# Reading an antibody interface, one variant at a time

The target is a Hyphomicrobiales protein containing a transferrin-binding protein B C-lobe/N-lobe beta barrel domain, and its sequence here may cover just one domain: MPTLTLKAQAGTFTGTWVYRSFGVSASPKDTLAKLALGLNELSLMEQGGKIAGKRTGQGVSYDLVGNSFYAAKQGASLRLHGTATIGGKAYNYDYFGYLMPSWGVGGNEPDTILGTVLRSDPANPSNAPLIASFAATREAAK

The starting binder is an antibody Fv: VH: QVQLVQSGAEVKKPGASVKVSCKAFGYTFTDYDIHWVRQAPGQGLEWVGWIITDEGVTNYAQKFQGRVTMTRDTSISTAYMELSRLRSDDTAVYYCARPSEFGFGLAIWGQGTMVTVSS VL: DIQMTQSPSSVSASVGDRVTIACRASESVFYNLNWYQQRPGKAPQLLIYAASSLQSGVPSRFSGSGSGTDFTLTINSLQPEDFATYYCQQFYHLPATFGGGTKLEIK

Modelled complex:
Amino acid sequence: MPTLTLKAQAGTFTGTWVYRSFGVSASPKDTLAKLALGLNELSLMEQGGKIAGKRTGQGVSYDLVGNSFYAAKQGASLRLHGTATIGGKAYNYDYFGYLMPSWGVGGNEPDTILGTVLRSDPANPSNAPLIASFAATREAAK
Amino acid sequence: QVQLVQSGAEVKKPGASVKVSCKAFGYTFTDYDIHWVRQAPGQGLEWVGWIITDEGVTNYAQKFQGRVTMTRDTSISTAYMELSRLRSDDTAVYYCARPSEFGFGLAIWGQGTMVTVSS
Amino acid sequence: DIQMTQSPSSVSASVGDRVTIACRASESVFYNLNWYQQRPGKAPQLLIYAASSLQSGVPSRFSGSGSGTDFTLTINSLQPEDFATYYCQQFYHLPATFGGGTKLEIK
Repeated sequence: MPTLTLKAQAGTFTGTWVYRSFGVSASPKDTLAKLALGLNELSLMEQGGKIAGKRTGQGVSYDLVGNSFYAAKQGASLRLHGTATIGGKAYNYDYFGYLMPSWGVGGNEPDTILGTVLRSDPANPSNAPLIASFAATREAAK
Repeated sequence: QVQLVQSGAEVKKPGASVKVSCKAFGYTFTDYDIHWVRQAPGQGLEWVGWIITDEGVTNYAQKFQGRVTMTRDTSISTAYMELSRLRSDDTAVYYCARPSEFGFGLAIWGQGTMVTVSS
Repeated sequence: DIQMTQSPSSVSASVGDRVTIACRASESVFYNLNWYQQRPGKAPQLLIYAASSLQSGVPSRFSGSGSGTDFTLTINSLQPEDFATYYCQQFYHLPATFGGGTKLEIK
């Protein structure tokens, strides 16, 4: 039987990650392409339970700040807040993610963060709320 | 069926303005950004700027900042690019383009609008 | 701005040849690199997005590779319709920028 392994420790989130997100559909007529929000570089630096970083791609860069959380035998999670200014307009996103446990059976399993991203822009209520799932896979060091 | 159709060729004198239109067909206009790219005769491609069609938010290449205005009218699925204080080196074909369904690369291009600036 | 440098600026080749075109970014653009084909008098057409992904309808003889600063477009077994100008383009940071183009001519 495959064995589930959790190998999480401080500094786990440091690195470069390939970030993808998918929006939550509100209409049965929405295509999968409309629901896909983009491919971004997620660069994180973790020190002392704090995370700083950037999500960059498709012409936009978000500055990220937040925290990591480690629970004994339960693994690692993160909570981040991202901000950017685009065309004079502020954009805010909140991220809630967990490092996926390894199954130990699929050969090379790169670290993957799964989570939820929310648009948090109370100052501009005309922006439609955005709730999306995201996945971030660790890019191999070169 | 998905296409972008641009307004016709324009001839302008230096100092004038030009407004090029780009009408979208076959898809939901506000789901995709519109980019504007130009190409001077015999030259490469140059990005002018983009507009987020849902919100109307724009960003322009630095060299066009202060001379270009990009707008849209969502009721008729049409984007516009206006370039003011024209000079002879603004002579180019101006394209509008839309990203692919996944937001990567410019997958759908208009036919181009030739803008000629001559005295 | 991120400068995109293509090489060679032109290449002559025969039908059936394999051709490789290079694109170098002045700083990392991650995987956010696209390739376009432009035939004379026509609008550009997207070939490759995200460095290596083939756009729908593009023949499998086209492939892209690379990440960061160094990227390659490869065309295997050239066909008559492939004689065109090819551009790379980054959209990692604003402004989006294109390479100077590579003109592929029939030998």

Binder residues carry H: for the heavy chain or L: for the light chain, and unprefixed residues belong to the target. Numbering is sequential along each chain and follows no antibody scheme. All structures and outcomes here are computed, and none is measured.

The light chain meets target strands at Val18, Asn40, Glu41 and Thr56, and loops at Gln58, Gly59 and Glu139. CDR-H3 lies along the stretch from Ala33 to Leu39 and also reaches Gln58, while CDR-H2 faces Ile86, Gly87, Lys89 and Tyr91. Each variant is made from the best design so far, called the template, and compared with it.

## Variant 1

How does L:Tyr92→Arg rate as a change to binding?

Harmful, the prediction says. In CDR-L3, the tyrosine hydrogen-bonds to Glu41 and rests against both Glu41 and Thr56. Arginine might seem a natural partner for glutamate, but it yields no reliable model of the complex. Its long, flexible side chain may fit this strand surface poorly. The starting design remains the template.

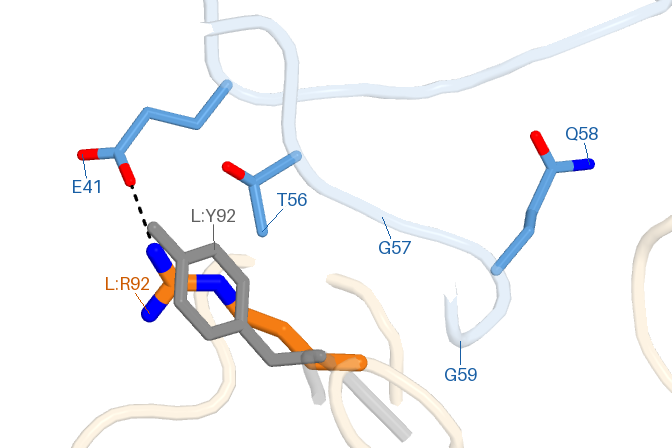
L:Tyr92→Arg near Glu41 and Thr56, with the old side chain gray, the new one orange and target residues blue. In every panel, a dashed line is a polar contact in that particular model; the discussion ignores those that don't recur across predictions.

## Variant 2

Should we expect L:Tyr92→His to leave binding intact, or change it?

Expect a change for the better. Histidine keeps the hydrogen bond to Glu41 and the packing on Thr56, and its backbone now bonds to that of Gly59. Elsewhere, the backbone of H:Gly103 loses its bond to Gln58. A smaller polar side chain plausibly reaches Glu41 with less crowding. This variant becomes the template.

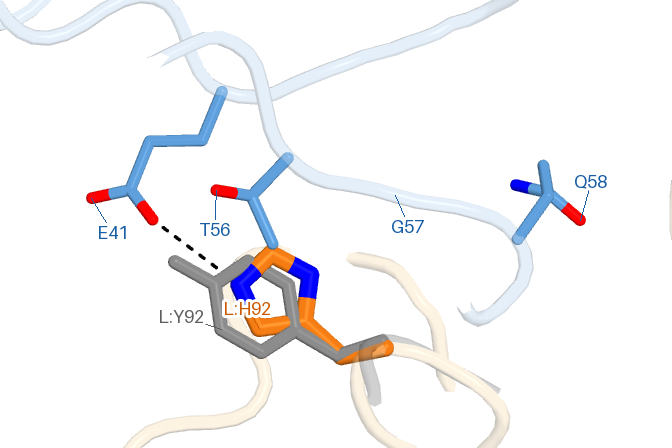
L:Tyr92→His beside Glu41, Thr56, Gly57 and Gln58.

## Variant 3

Does H:Thr58→Ala make the antibody bind better?

No, predicted binding stays about the same. This CDR-H2 threonine has no consistent contact with the target, and alanine only grazes Gly87. Removing the hydroxyl therefore seems to cost the interface little. The template keeps threonine.

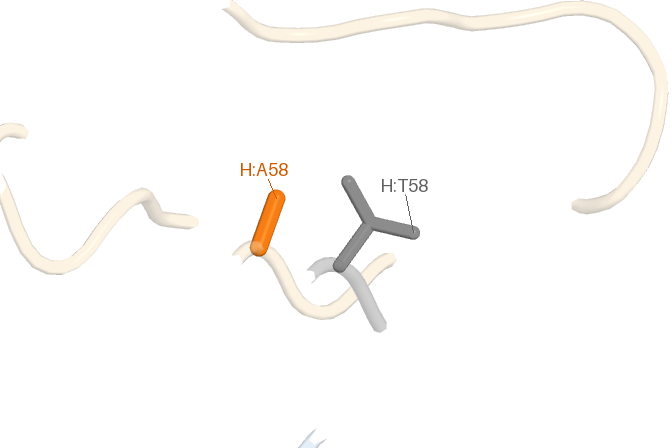
H:Thr58→Ala, with no target residue near enough to be drawn.

## Variant 4

Does H:Glu55→Tyr + L:Phe30→Leu + L:Phe91→Tyr + L:His92→Tyr affect binding?

It seems to: predicted binding weakens sharply. In the template, H:Glu55 hydrogen-bonds to Tyr91, L:Phe30 covers Val18, Asn40 and Glu41, and L:Phe91 lies along Gln58 and Gly59. The mutation at L:92 also undoes the earlier gain beside Glu41. The variant cannot be placed confidently on the target, and this comparison alone cannot divide the blame. None of it is kept.

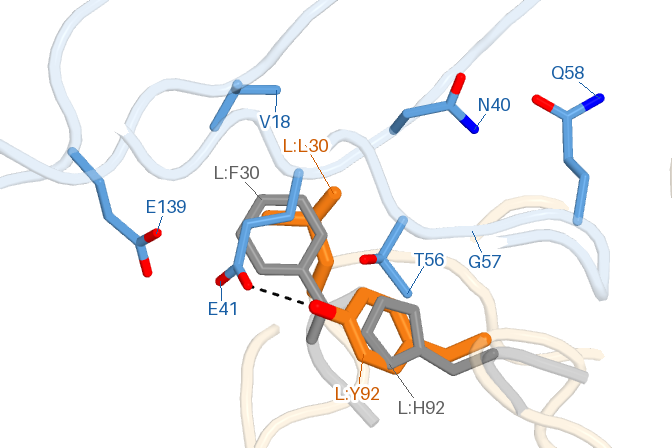
L:His92→Tyr + L:Phe30→Leu near Val18, Asn40, Glu41 and Thr56.

## Variant 5

How would you rate L:Phe30→Tyr for its effect on binding?

Very harmful, going by the prediction. This CDR-L1 phenylalanine lies against the strand residues Val18, Asn40 and Glu41. Tyrosine adds only a hydroxyl, yet no dependable bound arrangement emerges. The site may lack room for that group, or bury it without a hydrogen-bond partner. Phenylalanine stays.

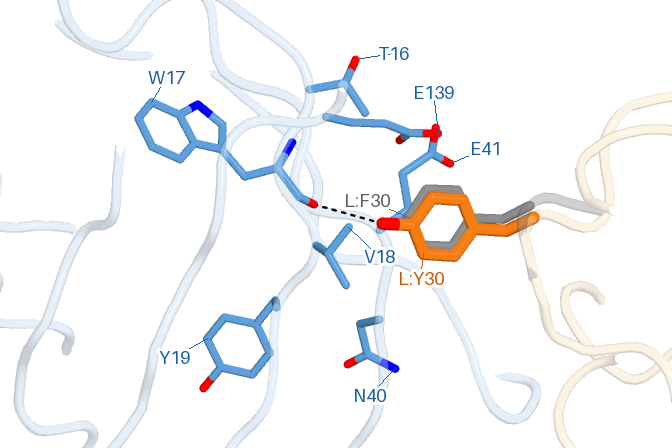
L:Phe30→Tyr among Thr16, Val18, Asn40, Glu41 and Glu139.

## Variant 6

Would you expect L:Phe91→Ala to preserve binding, or alter it?

It is predicted to alter it for the worse. This CDR-L3 residue pairs its backbone with those of Gln58 and Gly59, and its ring packs against the same residues. Alanine preserves the hydrogen bonds but loses the packing, which suggests that the ring contributes in its own right. The template is unchanged.

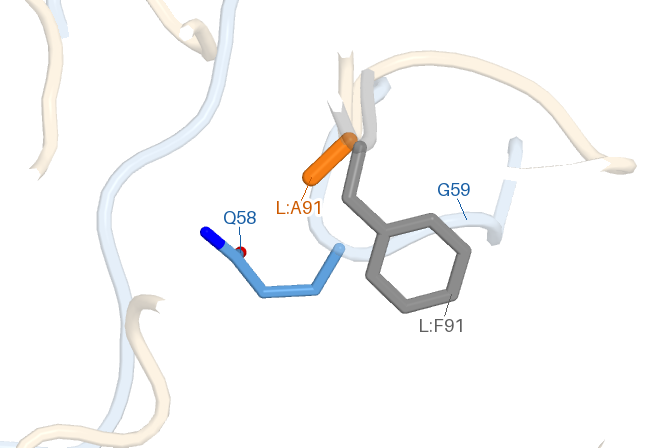
L:Phe91→Ala next to Gln58 and Gly59.

## Variant 7

Does L:His92→Ser improve binding?

No, the variant is predicted to bind far worse. Histidine engages Glu41, Thr56 and the Gly59 backbone, whereas serine leaves the antibody's placement uncertain. Serine can form hydrogen bonds, but it is probably too short to reach Glu41 while covering Thr56. Histidine is retained.

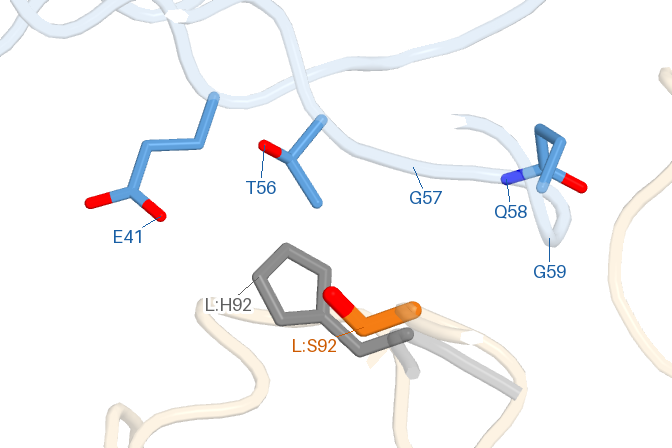
L:His92→Ser facing Glu41, Thr56 and Gly59.

## Variant 8

Can you tell whether H:Ile52→Phe affects binding?

It doesn't appear to in the prediction. The CDR-H2 isoleucine only brushes Ile86, and the larger phenylalanine settles against it. Added hydrophobic contact often helps, so the contacts alone do not explain the level result. The template keeps isoleucine.

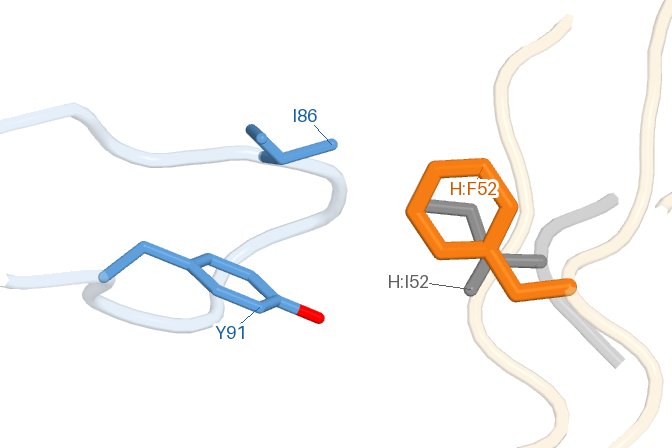
H:Ile52→Phe near Ile86 and Tyr91.

## Variant 9

Is L:Asn32→Ile beneficial, harmful or neutral for binding?

Strongly harmful, as modelled. The asparagine, in CDR-L1, hydrogen-bonds to Gln58 on the target loop that L:Phe91 also holds. With isoleucine, no convincing complex is found. Its branched hydrocarbon cannot replace the amide's hydrogen bond and may also crowd the loop. Asparagine stays.

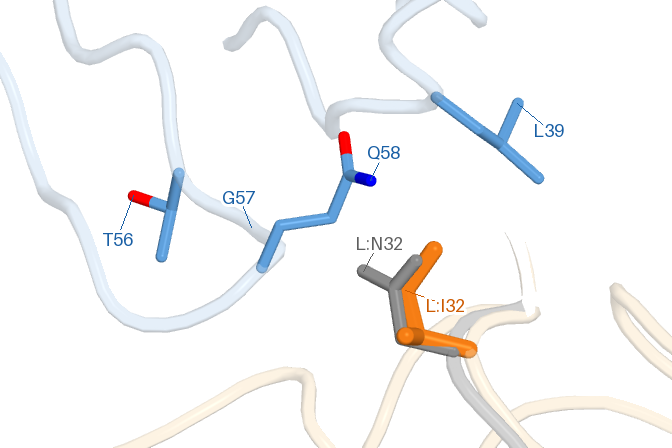
L:Asn32→Ile beside Leu39, Thr56, Gly57 and Gln58.

## Variant 10

Should H:Ile52→Asn + H:Val57→Asn + L:Asn32→Ser + L:His92→Gln leave binding intact, or change it?

Expect a large change for the worse. Polar amides replace H:Ile52, which skims Ile86, and H:Val57, which rests on Ile86, Gly87 and Lys89. The light-chain mutations alter the hydrogen-bond partners of Gln58 and Glu41. The resulting complex is too uncertain to read, and no single mutation can be blamed. The template stands.

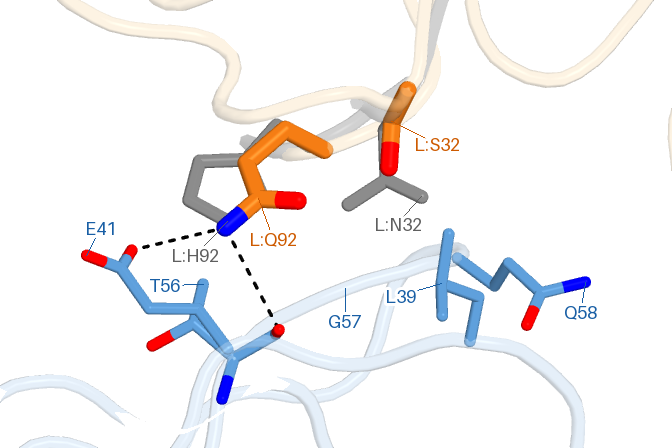
L:His92→Gln + L:Asn32→Ser near Leu39, Glu41, Thr56 and Gln58.

## Variant 11

Does L:His92→Gln alone make binding stronger?

No, computed binding is about the same. Like histidine, glutamine hydrogen-bonds to Glu41 and touches Thr56. The backbone bond to Gly59 is absent, so a polar side chain of medium reach seems to matter more than that bond. This mutation by itself does not account for variant 10. The template keeps histidine.

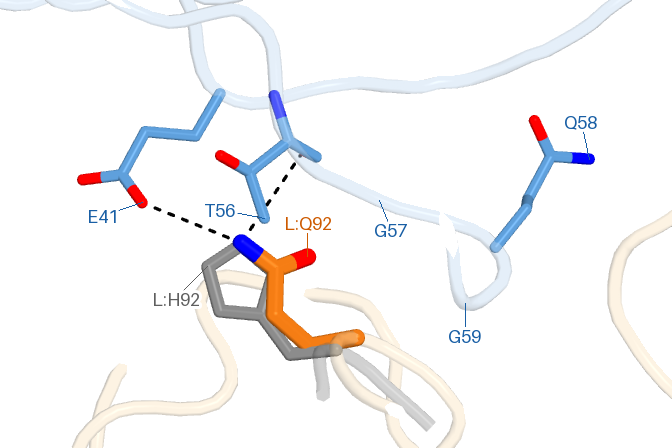
L:His92→Gln alongside Glu41, Thr56 and Gly59.

## Variant 12

Does L:Phe30→Leu have any effect on binding?

It seems to: modelled binding weakens greatly. Leucine is hydrophobic, but it lacks the flat ring that covers Val18, Asn40 and Glu41, and the variant has no trustworthy bound position. Together with the tyrosine result, this suggests a need for phenylalanine's particular shape. The mutation could also be enough to explain variant 4, and it is not kept.

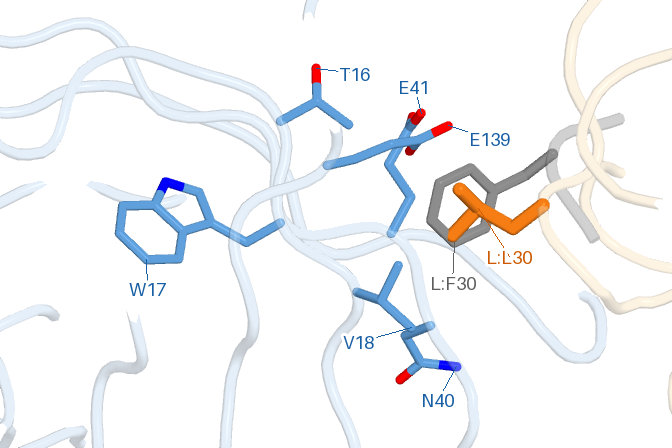
L:Phe30→Leu near Trp17, Val18, Asn40 and Glu41.

## Variant 13

How does H:Glu55→Ser + H:Val57→Trp + H:Phe104→Met + L:Asn32→Tyr rate for binding?

It is predicted to be very harmful. The mutations shorten the partner of Tyr91, add bulk beside Ile86, remove a ring from Gly38, Leu39 and Gln58, and replace an amide bonded to Gln58. Lost hydrogen bonds and crowding are both plausible causes, but no reliable structure emerges and the effects cannot be separated. The template is unchanged.

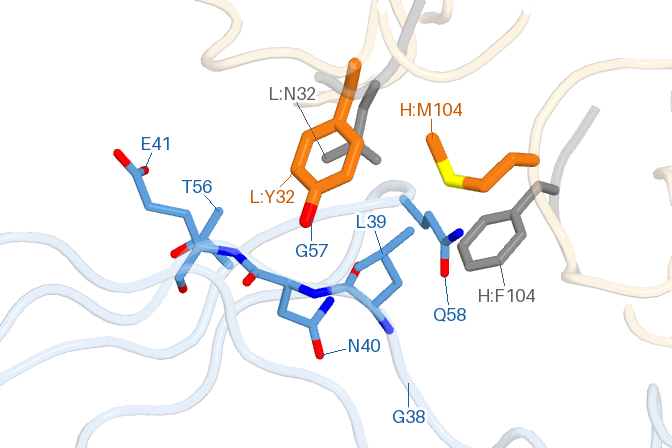
L:Asn32→Tyr + H:Phe104→Met around Gly38, Leu39 and Gln58.

## Variant 14

Should we expect H:Phe102→Val to change binding, or leave it intact?

Expect it to remain essentially intact. In the template, this CDR-H3 phenylalanine makes only glancing contact with Leu32 and Ala36. Valine instead sits against the helical residue Ala33. The large ring appears dispensable, but valine brings no clear advantage and is not carried forward.

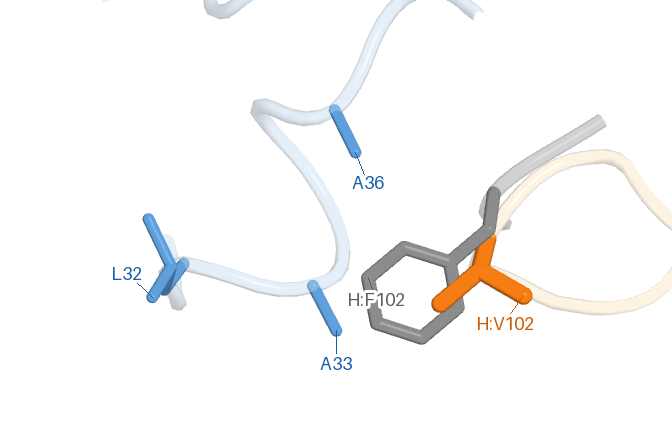
H:Phe102→Val beside Leu32, Ala33 and Ala36.

## Variant 15

Does H:Phe104→Asn make the antibody bind better?

Yes, predicted binding goes up. The CDR-H3 phenylalanine lies against Gly38, Leu39 and Gln58, whereas asparagine hydrogen-bonds to the Leu39 backbone. Exposed peptide groups in a loop may suit a small amide better than a nonpolar ring. The gain comes even though H:Val57 loses contact with Lys89 and L:Phe91 loses its backbone bond to Gly59. This variant becomes the template.

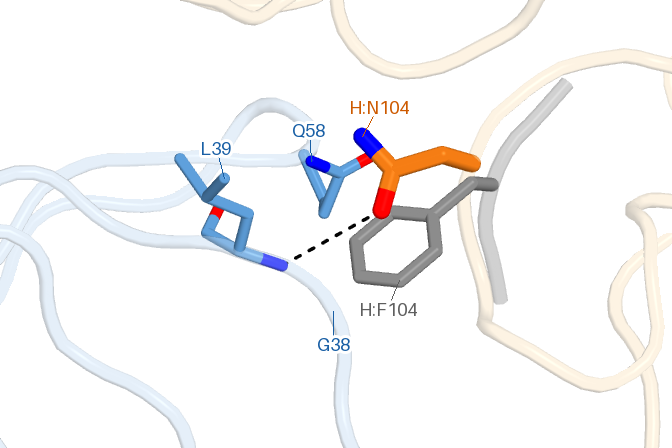
H:Phe104→Asn next to Gly38, Leu39 and Gln58.

## Variant 16

Does H:Glu55→Asp + H:Thr58→Ala + H:Phe102→Gly + L:Leu94→Ala affect binding?

It seems to: predicted binding improves. H:Asp55 keeps the salt bridge to Lys89 and the hydrogen bond to Tyr91 that glutamate makes in the template, though it no longer packs against them. H:Gly102 exchanges the ring's faint contacts for a backbone bond with Gly38, perhaps because glycine lets the loop bend closer. H:Ala58 just grazes Gly87, and L:Ala94 touches Gly59 as leucine does.

Elsewhere, H:Trp50 gains packing on Val60, H:Ile52 on Ile86 and H:Val57 on Lys89, while L:Phe30 loses contact with Thr16. H:Thr58→Ala alone is neutral in an earlier template, and the others are not isolated, so the credit belongs to the set. All four are carried forward.

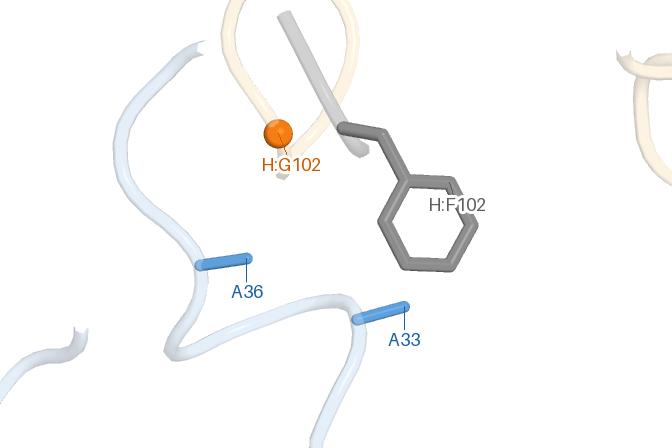
H:Phe102→Gly near Ala33 and Ala36.

## The resulting design and its interface

The best design overall is variant 16: VH: QVQLVQSGAEVKKPGASVKVSCKAFGYTFTDYDIHWVRQAPGQGLEWVGWIITDDGVANYAQKFQGRVTMTRDTSISTAYMELSRLRSDDTAVYYCARPSEGGNGLAIWGQGTMVTVSS VL: DIQMTQSPSSVSASVGDRVTIACRASESVFYNLNWYQQRPGKAPQLLIYAASSLQSGVPSRFSGSGSGTDFTLTINSLQPEDFATYYCQQFHHAPATFGGGTKLEIK

It carries H:Glu55→Asp + H:Thr58→Ala + H:Phe102→Gly + H:Phe104→Asn + L:Tyr92→His + L:Leu94→Ala. It is predicted to bind far better than the start, and its interface is modelled with confidence.

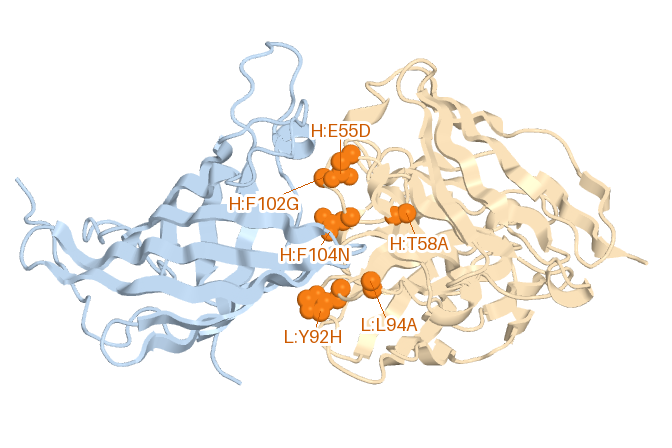
The whole final complex, with the target pale blue, the binder pale orange and side chains that differ from the start as orange spheres.

The predictions favor a closely fitted light chain. They call for phenylalanine at L:30 against the strands around Val18, asparagine at L:32 near Gln58, and a ring at L:91 over Gln58 and Gly59. At L:92 they prefer histidine or glutamine, which reach Glu41 while touching Thr56. L:Tyr31 also bonds to Glu139, though no variant tests it.

On the heavy chain, they favor a small amide at H:104, which bonds to the Leu39 backbone in variant 15 and to Gln58 in the final complex. The best design also pairs an acid at H:55 with Lys89 and Tyr91, sets valine at H:57 against Ile86, and places glycine at H:102 beside Gly38, although these choices are supported only by combined mutations. H:52, H:58 and H:102 tolerate the single mutations tried.

The predictions argue against leucine or tyrosine at L:30, isoleucine at L:32, alanine at L:91, and arginine or serine at L:92. Overall, they favor keeping the light chain's phenylalanines in place and offering Glu41 and the target's loops hydrogen-bond partners of the right reach.